The surface this nanobody covers is mainly one face of a helix, together with a neighbouring strand and loop near the target's N-terminus. The target is a STAS/SEC14 domain-containing protein from Hymenobacter.

Target sequence: MRTFAAPDFLSLAHRSDLDFLVARWLRPVSGEETRWGYQLILEAAQQCRCPYWLLDGRRRQPADADTTRWGLEEFFPQLAGKMGRPICMSQLLSPDYQQLTEELPAFQAADHDPNRTYQMRRFNDETRAVQWLQQAQAGK

Starting nanobody (VHH): EVQLVESGGGLVQPGRSLTLSCAASGFTISLYHMGWYRQAPGKQRELVAAIGSAWTIYADSVKGRFTISRDNAKNSIYLQMNSLRPEDTALYYCAAVSAALNQAYWGQGTQVTVSS

Predicted structure:
């Protein structure tokens, strides 16, 4: 396991046994902390060349509308270009945050975009989140 | 020896401007995310602004008033603070973080006090 330096709101490690980049949000974060955290996740992913991300956001509160739009419309779409390959992201969210993603038009638009260059699934159970990411590694 | 040294703080009246500087020694900032945090007495530390190679980030409370900048040749970052308000009163810290180099550094801080 290789850990990466990060601010106090984020834990970053590459689990070499699983070949996952594991990012855990350690507390509620502001929109600016969310944006910086994602830039650090990308830097770590580039360093370990890992396209399989487990993103544990169960301690986060839902991001504001501008930060959500930034993530869905700007940050995630450019990842494949920056990594040189498609990224698979397994997101762990609180049940309330997951329900919110089902209700917001920005998430629905992104989830149904046939041209998106990344895969993303959302879970509130870590076992399920890990299983889905392992299935992605096996080509399923 | 690795250091981040902030300067440029002081006592100013509301509406005035200050420029904070953070000079790095013992490492090269070009490979780091750089940021400014602030902490007022009795409050939690908060991120004010951050800068990478191709992006900048600002807290909503300072957007449009503060500008972060980076000068790799001088191995320094800056925070231009315009239209200062009493709520901007805090100890301002410089930070450097690199996941690739697995390093994080913090400065000791420079005090900014905005008072009539």
């Amino acid at each position: 396991m290789r850990t990466f330096a990060a601010p106090d709101f984020l834990s970053l490690a590459h689990r070499s046994d699983l070949d996952f980049l594991v990012a855990r949000w350690l507390r509620p974060v502001s929109g600016e902390e969310t944006r910086w955290g994602y830039q650090l996740i990308l830097e770590a992913a580039q360093q370990c060349r890992c396209p399989y991300w487990l993103l544990d956001g169960r301690r986060r509160q839902p991001a504001d509308a501008d930060t959500t739009r930034w993530g869905l419309e700007e940050f995630f779409p450019q990842l494949a270009g920056k990594m040189g390959r498609p990224i698979c992201m397994s997101q762990l969210l609180s049940p309330d945050y997951q329900q919110l993603t089902e209700e917001l038009p920005a998430f629905q638009a992104a989830d149904h975009d046939p041209n998106r260059t990344y895969q993303m699934r959302r879970f509130n159970d870590e076992t399920r989140a890990v299983q889905w990411l392992q299935q992605a590694q096996a080509g399923k | 020896e690795v250091q981040l040294v902030e300067s440029g703080g002081g006592l100013v009246q509301p509406g005035r401007s200050l420029t904070l500087s953070c000079a790095a020694s013992g490492f090269t900032i070009s490979l780091y995310h750089m940021g400014w945090y602030r902490q007022a007495p009795g409050k939690q530390r908060e991120l004010v602004a951050a800068i990478g190679s191709a992006w900048t980030i600002y807290a909503d409370s300072v957007k449009g008033r503060f500008t972060i900048s980076r000068d790799n040749a001088k191995n320094s970052i800056y925070l231009q603070m315009n239209s200062l308000r009493p709520e901007d009163t805090a100890l301002y810290y410089c930070a450097a973080v690199s996941a690739a180099l697995n390093q994080a550094y913090w400065g000791q801080g420079t005090q900014v006090t905005v008072s009539s």

Residues are numbered sequentially along each chain, not by an antibody scheme. At the start, the binder's CDR1, CDR2 and framework meet the target's helix around W36, while CDR3 reaches the target's E43 and F4. Every structure and effect on binding described here is a computational prediction, not a measurement.

## Round 1: S98D, A100S, N102S

Are these three CDR3 substitutions together a gain, a loss or neutral for binding?

Prediction: A large loss. In the starting binder, S98 and the backbone of A100 hydrogen-bond to target E43, and N102 bonds to the backbone of target T3 and A5. The variant cannot be placed reliably on the target. An aspartate beside a glutamate suggests repulsion, but no one substitution can be blamed. The starting design stays.

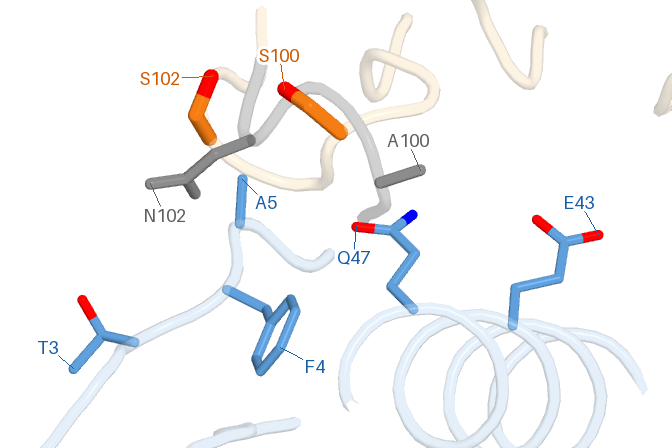
A100S and N102S near target T3, F4, A5, E43 and Q47, with old side chains gray, new ones orange and target residues blue. Here and below, any dashes link polar atoms that lie close in one sampled model; the text goes by what most predictions agree on, which may be fewer bonds.

## Round 2: A99P

Which direction does binding move with A99P in CDR3?

Prediction: Upward. Alanine touches target F4, E43 and A44. Proline keeps these and adds target L12 and L40, while binder Y58 gains a backbone hydrogen bond to target R35. The ring appears to fit the hydrophobic recess between strand and helix well enough to offset losing alanine's backbone bond to E43. A99P is carried forward.

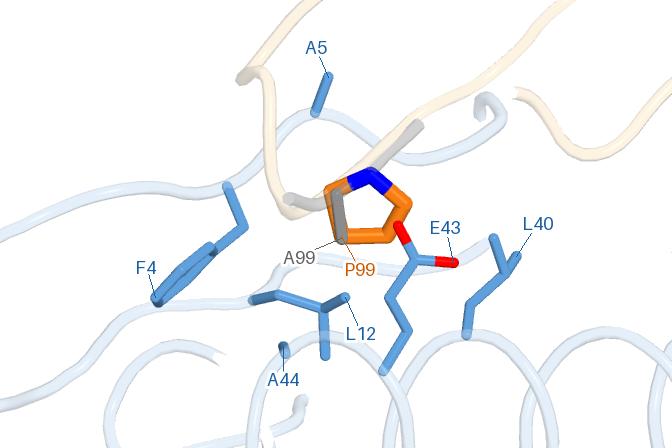
A99P among target F4, L12, L40, E43 and A44.

## Round 3: P99L

Does P99L, at the same position, improve binding?

Prediction: No, it is a large regression. Leucine keeps most of proline's neighbours and makes a backbone hydrogen bond to target Q47, but misses target L12. Binder V97 also loses contact with target A6 and L40. Shape or rigidity probably matters more here than hydrophobic bulk. Proline stays.

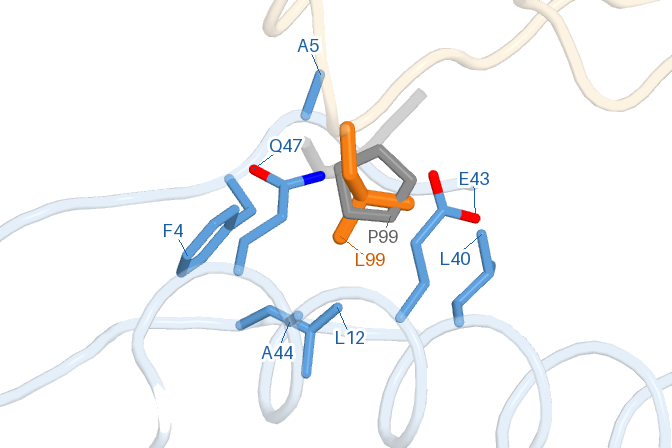
P99L with target F4, L12, L40, E43, A44 and Q47.

## Round 4: I57L, Y58D, A100S

With I57L and Y58D in CDR2 and A100S in CDR3, does the binder retain less affinity than the best design so far?

Prediction: Yes, far less. L57 still lies against target E32, R35 and W36, and S100 trades contact with target Q47 for another hydrogen bond to target E43. D58 loses the backbone bond to R35 and brings a negative charge near E32. That may be the cost, though the effects cannot be separated. None is kept.

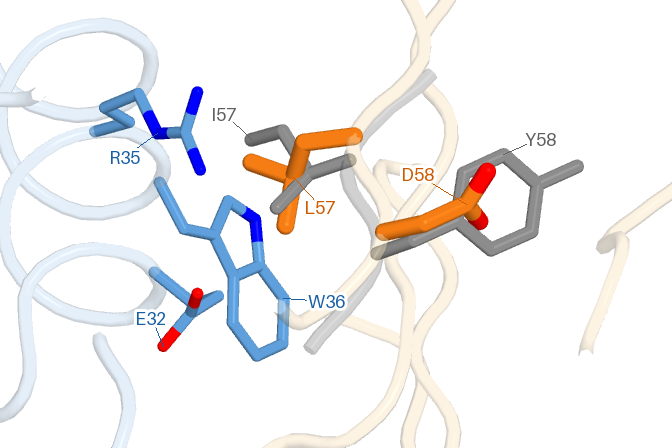
I57L and Y58D beside target E32, R35 and W36.

## Round 5: H33V

Would you label H33V in CDR1 a gain, a loss or neutral?

Prediction: A large loss. Histidine hydrogen-bonds to target W36 and E43 and rests against Q39 and L40 on the same helix. With valine, no dependable binding arrangement emerges, plausibly because a short, nonpolar side chain can supply neither bond. H33V is dropped.

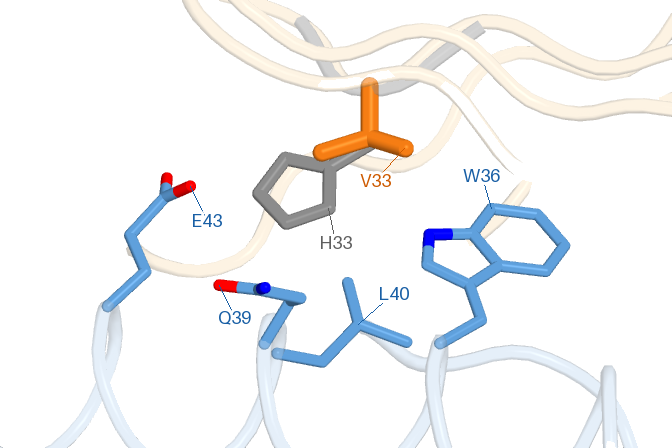
H33V laid onto the earlier design's pose, with target W36, Q39, L40 and E43.

## Round 6: T28D, A54D, A104K

Which way does binding move with these substitutions, one in each CDR?

Prediction: Upward. Binder position 28 has no consistent contact before or after. In CDR2, D54 forms a salt bridge with target K82 where alanine had no steady partner. In CDR3, A104 only grazes target A5, whereas K104 hydrogen-bonds to the backbone of target A6. Either new link could contribute, and all three substitutions are carried forward.

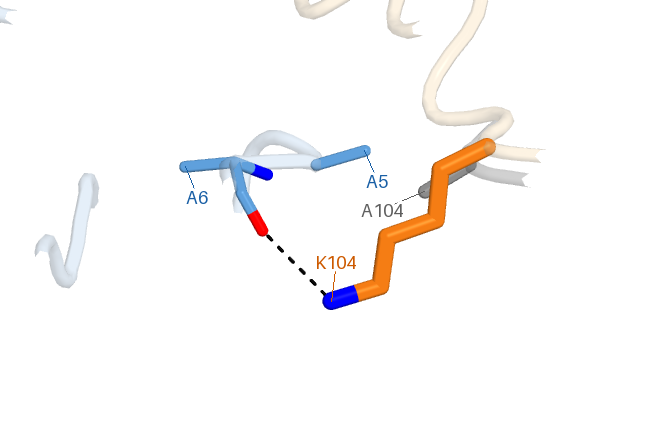
A104K beside target A5 and A6.

## Round 7: S98H

Is S98H in CDR3 an improvement?

Prediction: No, a large regression. Neither residue makes much direct contact in this setting, but with histidine, binder P99 loses target F4 and L40, and binder Y58 loses its bond to target R35. The larger side chain seems to shift the loop out of its seat. Serine stays.

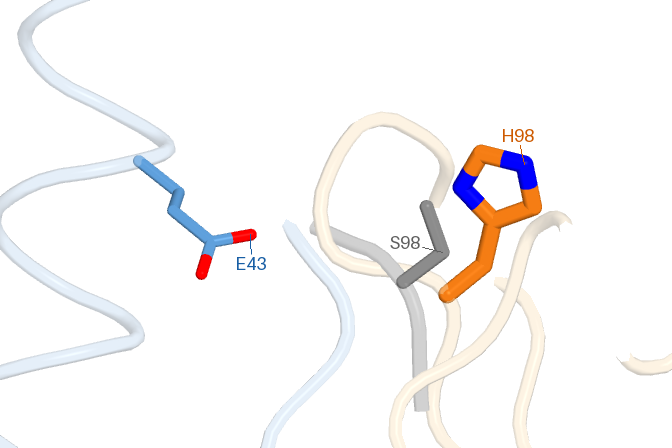
S98H near target E43.

## Round 8: N102I

Does N102I in CDR3 leave less affinity than the best design so far has?

Prediction: Yes, much less. Asparagine lies against target F4 and hydrogen-bonds to the backbone of target A5. Isoleucine's side chain cannot make that bond and only brushes the target, while binder A100 loses its hold on target E43. The asparagine probably anchors the loop, and it is retained.

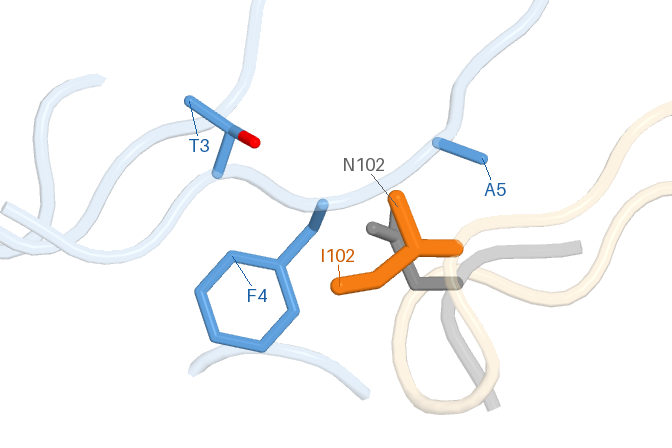
N102I beside target T3, F4 and A5.

## Round 9: I57L, S98A, P99A

Gain, loss or neutral: what comes of I57L in CDR2 with S98A and P99A in CDR3?

Prediction: A loss. Binder positions 57 and 98 keep their contacts. A99 regains a backbone bond to target E43 but gives up packing against target F4, L40 and A44. This agrees with round 2, although the other substitutions may contribute. All three are dropped.

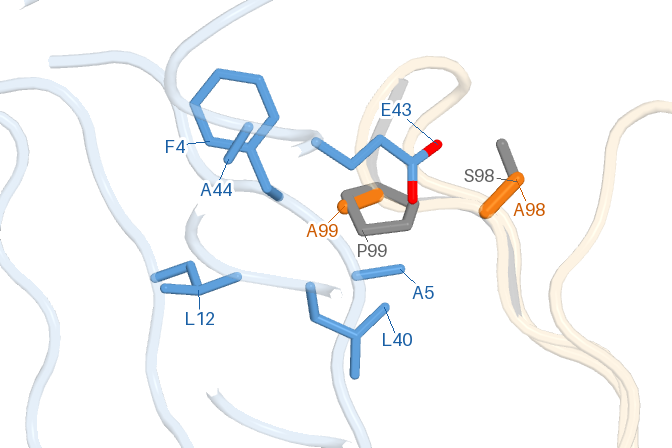
P99A and S98A with target F4, L12, L40, E43 and A44.

## Round 10: H33F

Where does H33F in CDR1 send binding?

Prediction: Sharply downward. Phenylalanine touches target L40 and E43 but lacks histidine's hydrogen bonds to target W36 and E43. Binder A100 also parts from E43. As with valine, missing polar groups are the likely problem, and a ring does not replace them. H33F is not kept.

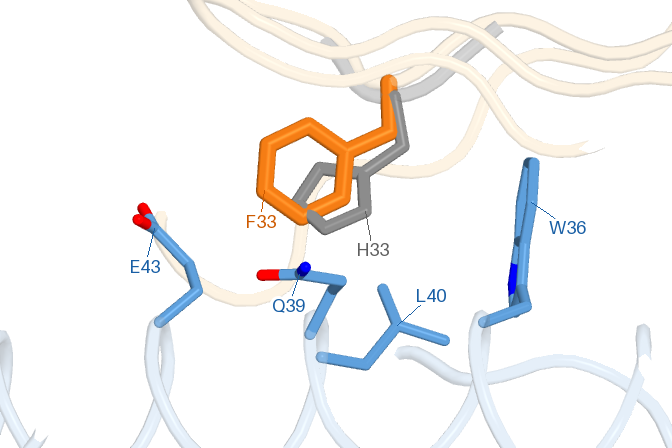
H33F facing target W36, Q39, L40 and E43.

## Round 11: A100T

Does A100T in CDR3 improve binding?

Prediction: No, binding is about the same. Threonine preserves the backbone bond to target E43 and the contact with target Q47. It adds a hydrogen bond to E43 but no longer packs against it, perhaps an even trade. Alanine stays.

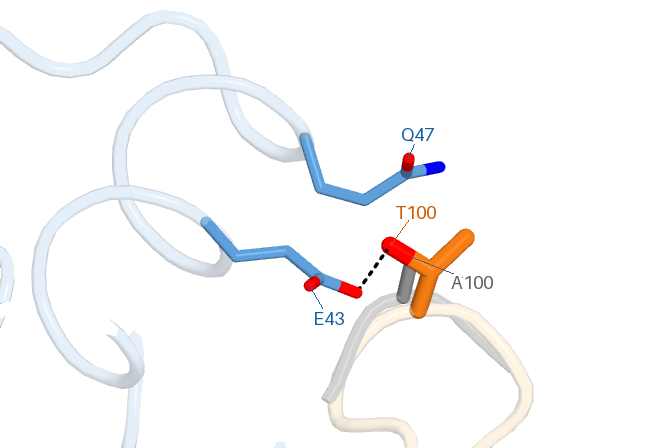
A100T beside target E43 and Q47.

## Round 12: A59Y

Does the CDR2 variant A59Y hold less affinity than the best design so far?

Prediction: Yes, far less. Both residues touch target E32, but neighbouring binder Y58 loses its backbone bond to target R35. Tyrosine may crowd this edge, though the contacts hardly explain so large a drop. A59Y is set aside.

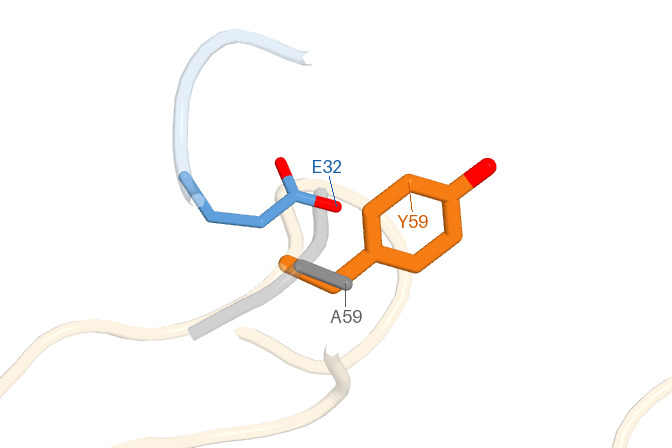
A59Y next to target E32.

## Round 13: A59N, V97W, A100K

How would you label A59N in CDR2 plus V97W and A100K in CDR3: gain, loss or neutral?

Prediction: A large loss. Beforehand, binder A59 touches target E32, V97 sits against target A6, P7 and W36, and A100 meets target E43 and Q47. The variant has no trustworthy placement. Tryptophan may overfill valine's space, but it is not tested alone. None is kept.

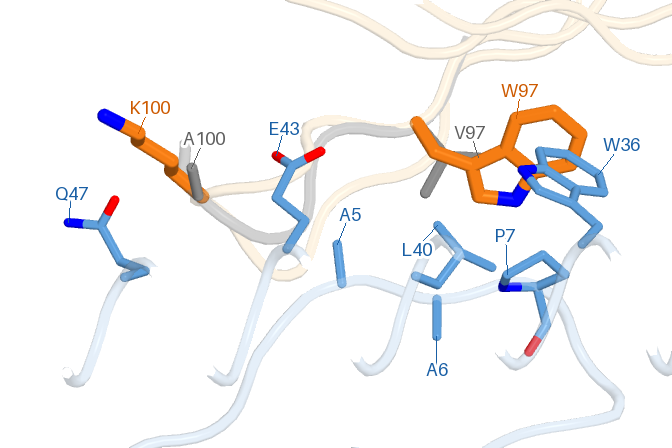
V97W and A100K laid onto the earlier design's pose, with target A6, P7, W36, L40, E43 and Q47.

## Round 14: H33Q

In which direction does H33Q in CDR1 move binding?

Prediction: Upward. Glutamine keeps histidine's packing and its hydrogen bonds to target W36 and E43, and adds one to the backbone of target Q39. Binder S98 also regains its bond to E43, and P99 its contact with target L12. A flexible amide that both donates and accepts hydrogen bonds seems to offer what valine and phenylalanine cannot. H33Q is carried forward.

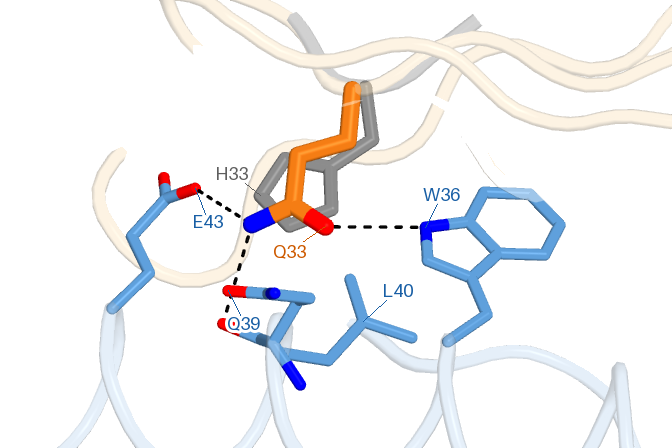
H33Q facing target W36, Q39, L40 and E43.

## Round 15: G35K

Does G35K, at the end of CDR1, represent an improvement?

Prediction: No, a large regression. Glycine makes only glancing contact with target W36, yet with lysine no convincing complex is modelled. Having no side chain here probably leaves room for the target's tryptophan. Glycine stays.

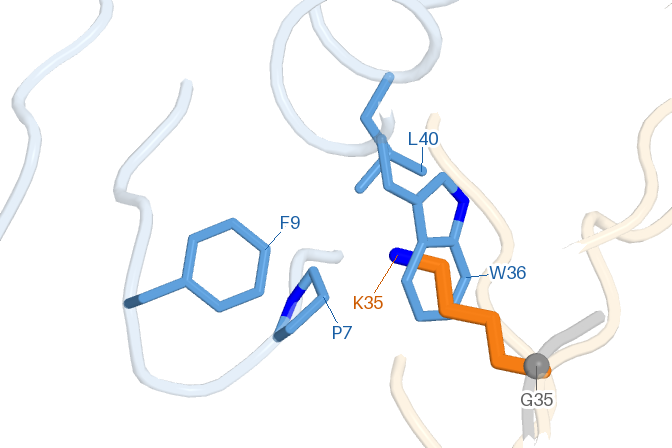
G35K laid onto the earlier design's pose, with target P7, F9, W36 and L40.

## Round 16: D54Y, I57L, P99S

With D54Y and I57L in CDR2 and P99S in CDR3, is affinity lower than in the best design so far?

Prediction: Yes, it is lower. Y54 forfeits the salt bridge to target K82, while L57 keeps isoleucine's contacts. S99 makes new hydrogen bonds to the helix but loses packing against target L12, L40 and E43. The lost salt bridge and the lost packing are both plausible causes. None is kept.

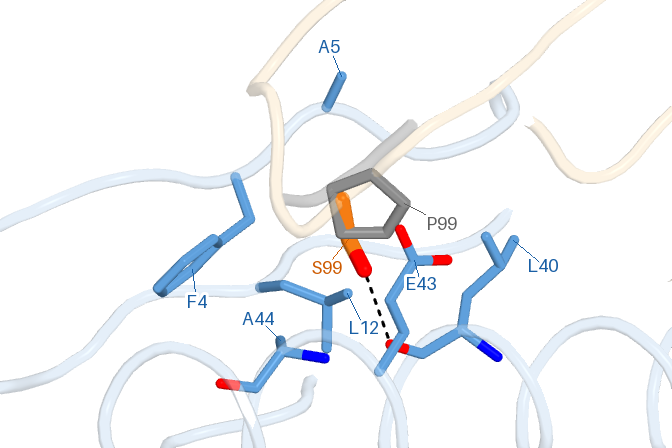
P99S among target F4, L12, L40, E43 and A44.

## The best design and what the target wants

The best design overall comes from round 14. It carries T28D, H33Q, A54D, A99P and A104K, and is predicted to bind far better than the start.

Final sequence: EVQLVESGGGLVQPGRSLTLSCAASGFDISLYQMGWYRQAPGKQRELVAAIGSDWTIYADSVKGRFTISRDNAKNSIYLQMNSLRPEDTALYYCAAVSPALNQKYWGQGTQVTVSS

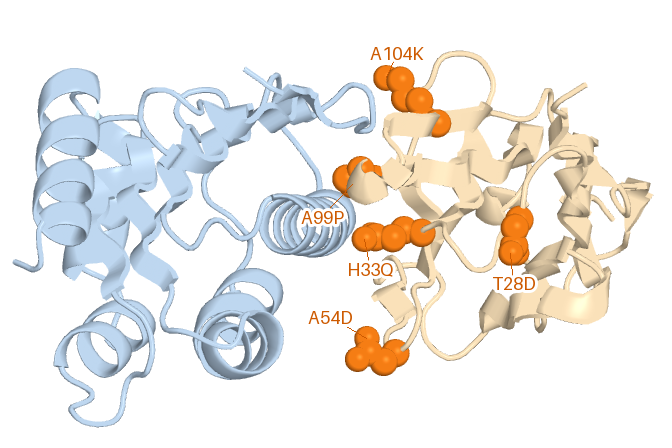
The final complex, with the target pale blue, the binder pale orange and side chains that differ from the start as orange spheres.

The predictions favor a binder that surrounds target W36 with hydrophobic side chains, here Y37, L47, A50, W55, I57 and V97, and leaves room with glycine at 35. At binder position 33 they favor hydrogen bonding to both target W36 and E43, with glutamine ahead of histidine. In CDR3 they favor a small residue at 98, proline at 99 for the hydrophobic recess, alanine or threonine at 100, and asparagine at 102 to hold the target's backbone. At the rim, binder D54 and K104 add polar links, though their support comes only as a group with D28.

The predictions argue against nonpolar residues at binder positions 33 and 102, leucine at 99, and added bulk at 35, 59 or 98, even where the small residue seems to touch very little.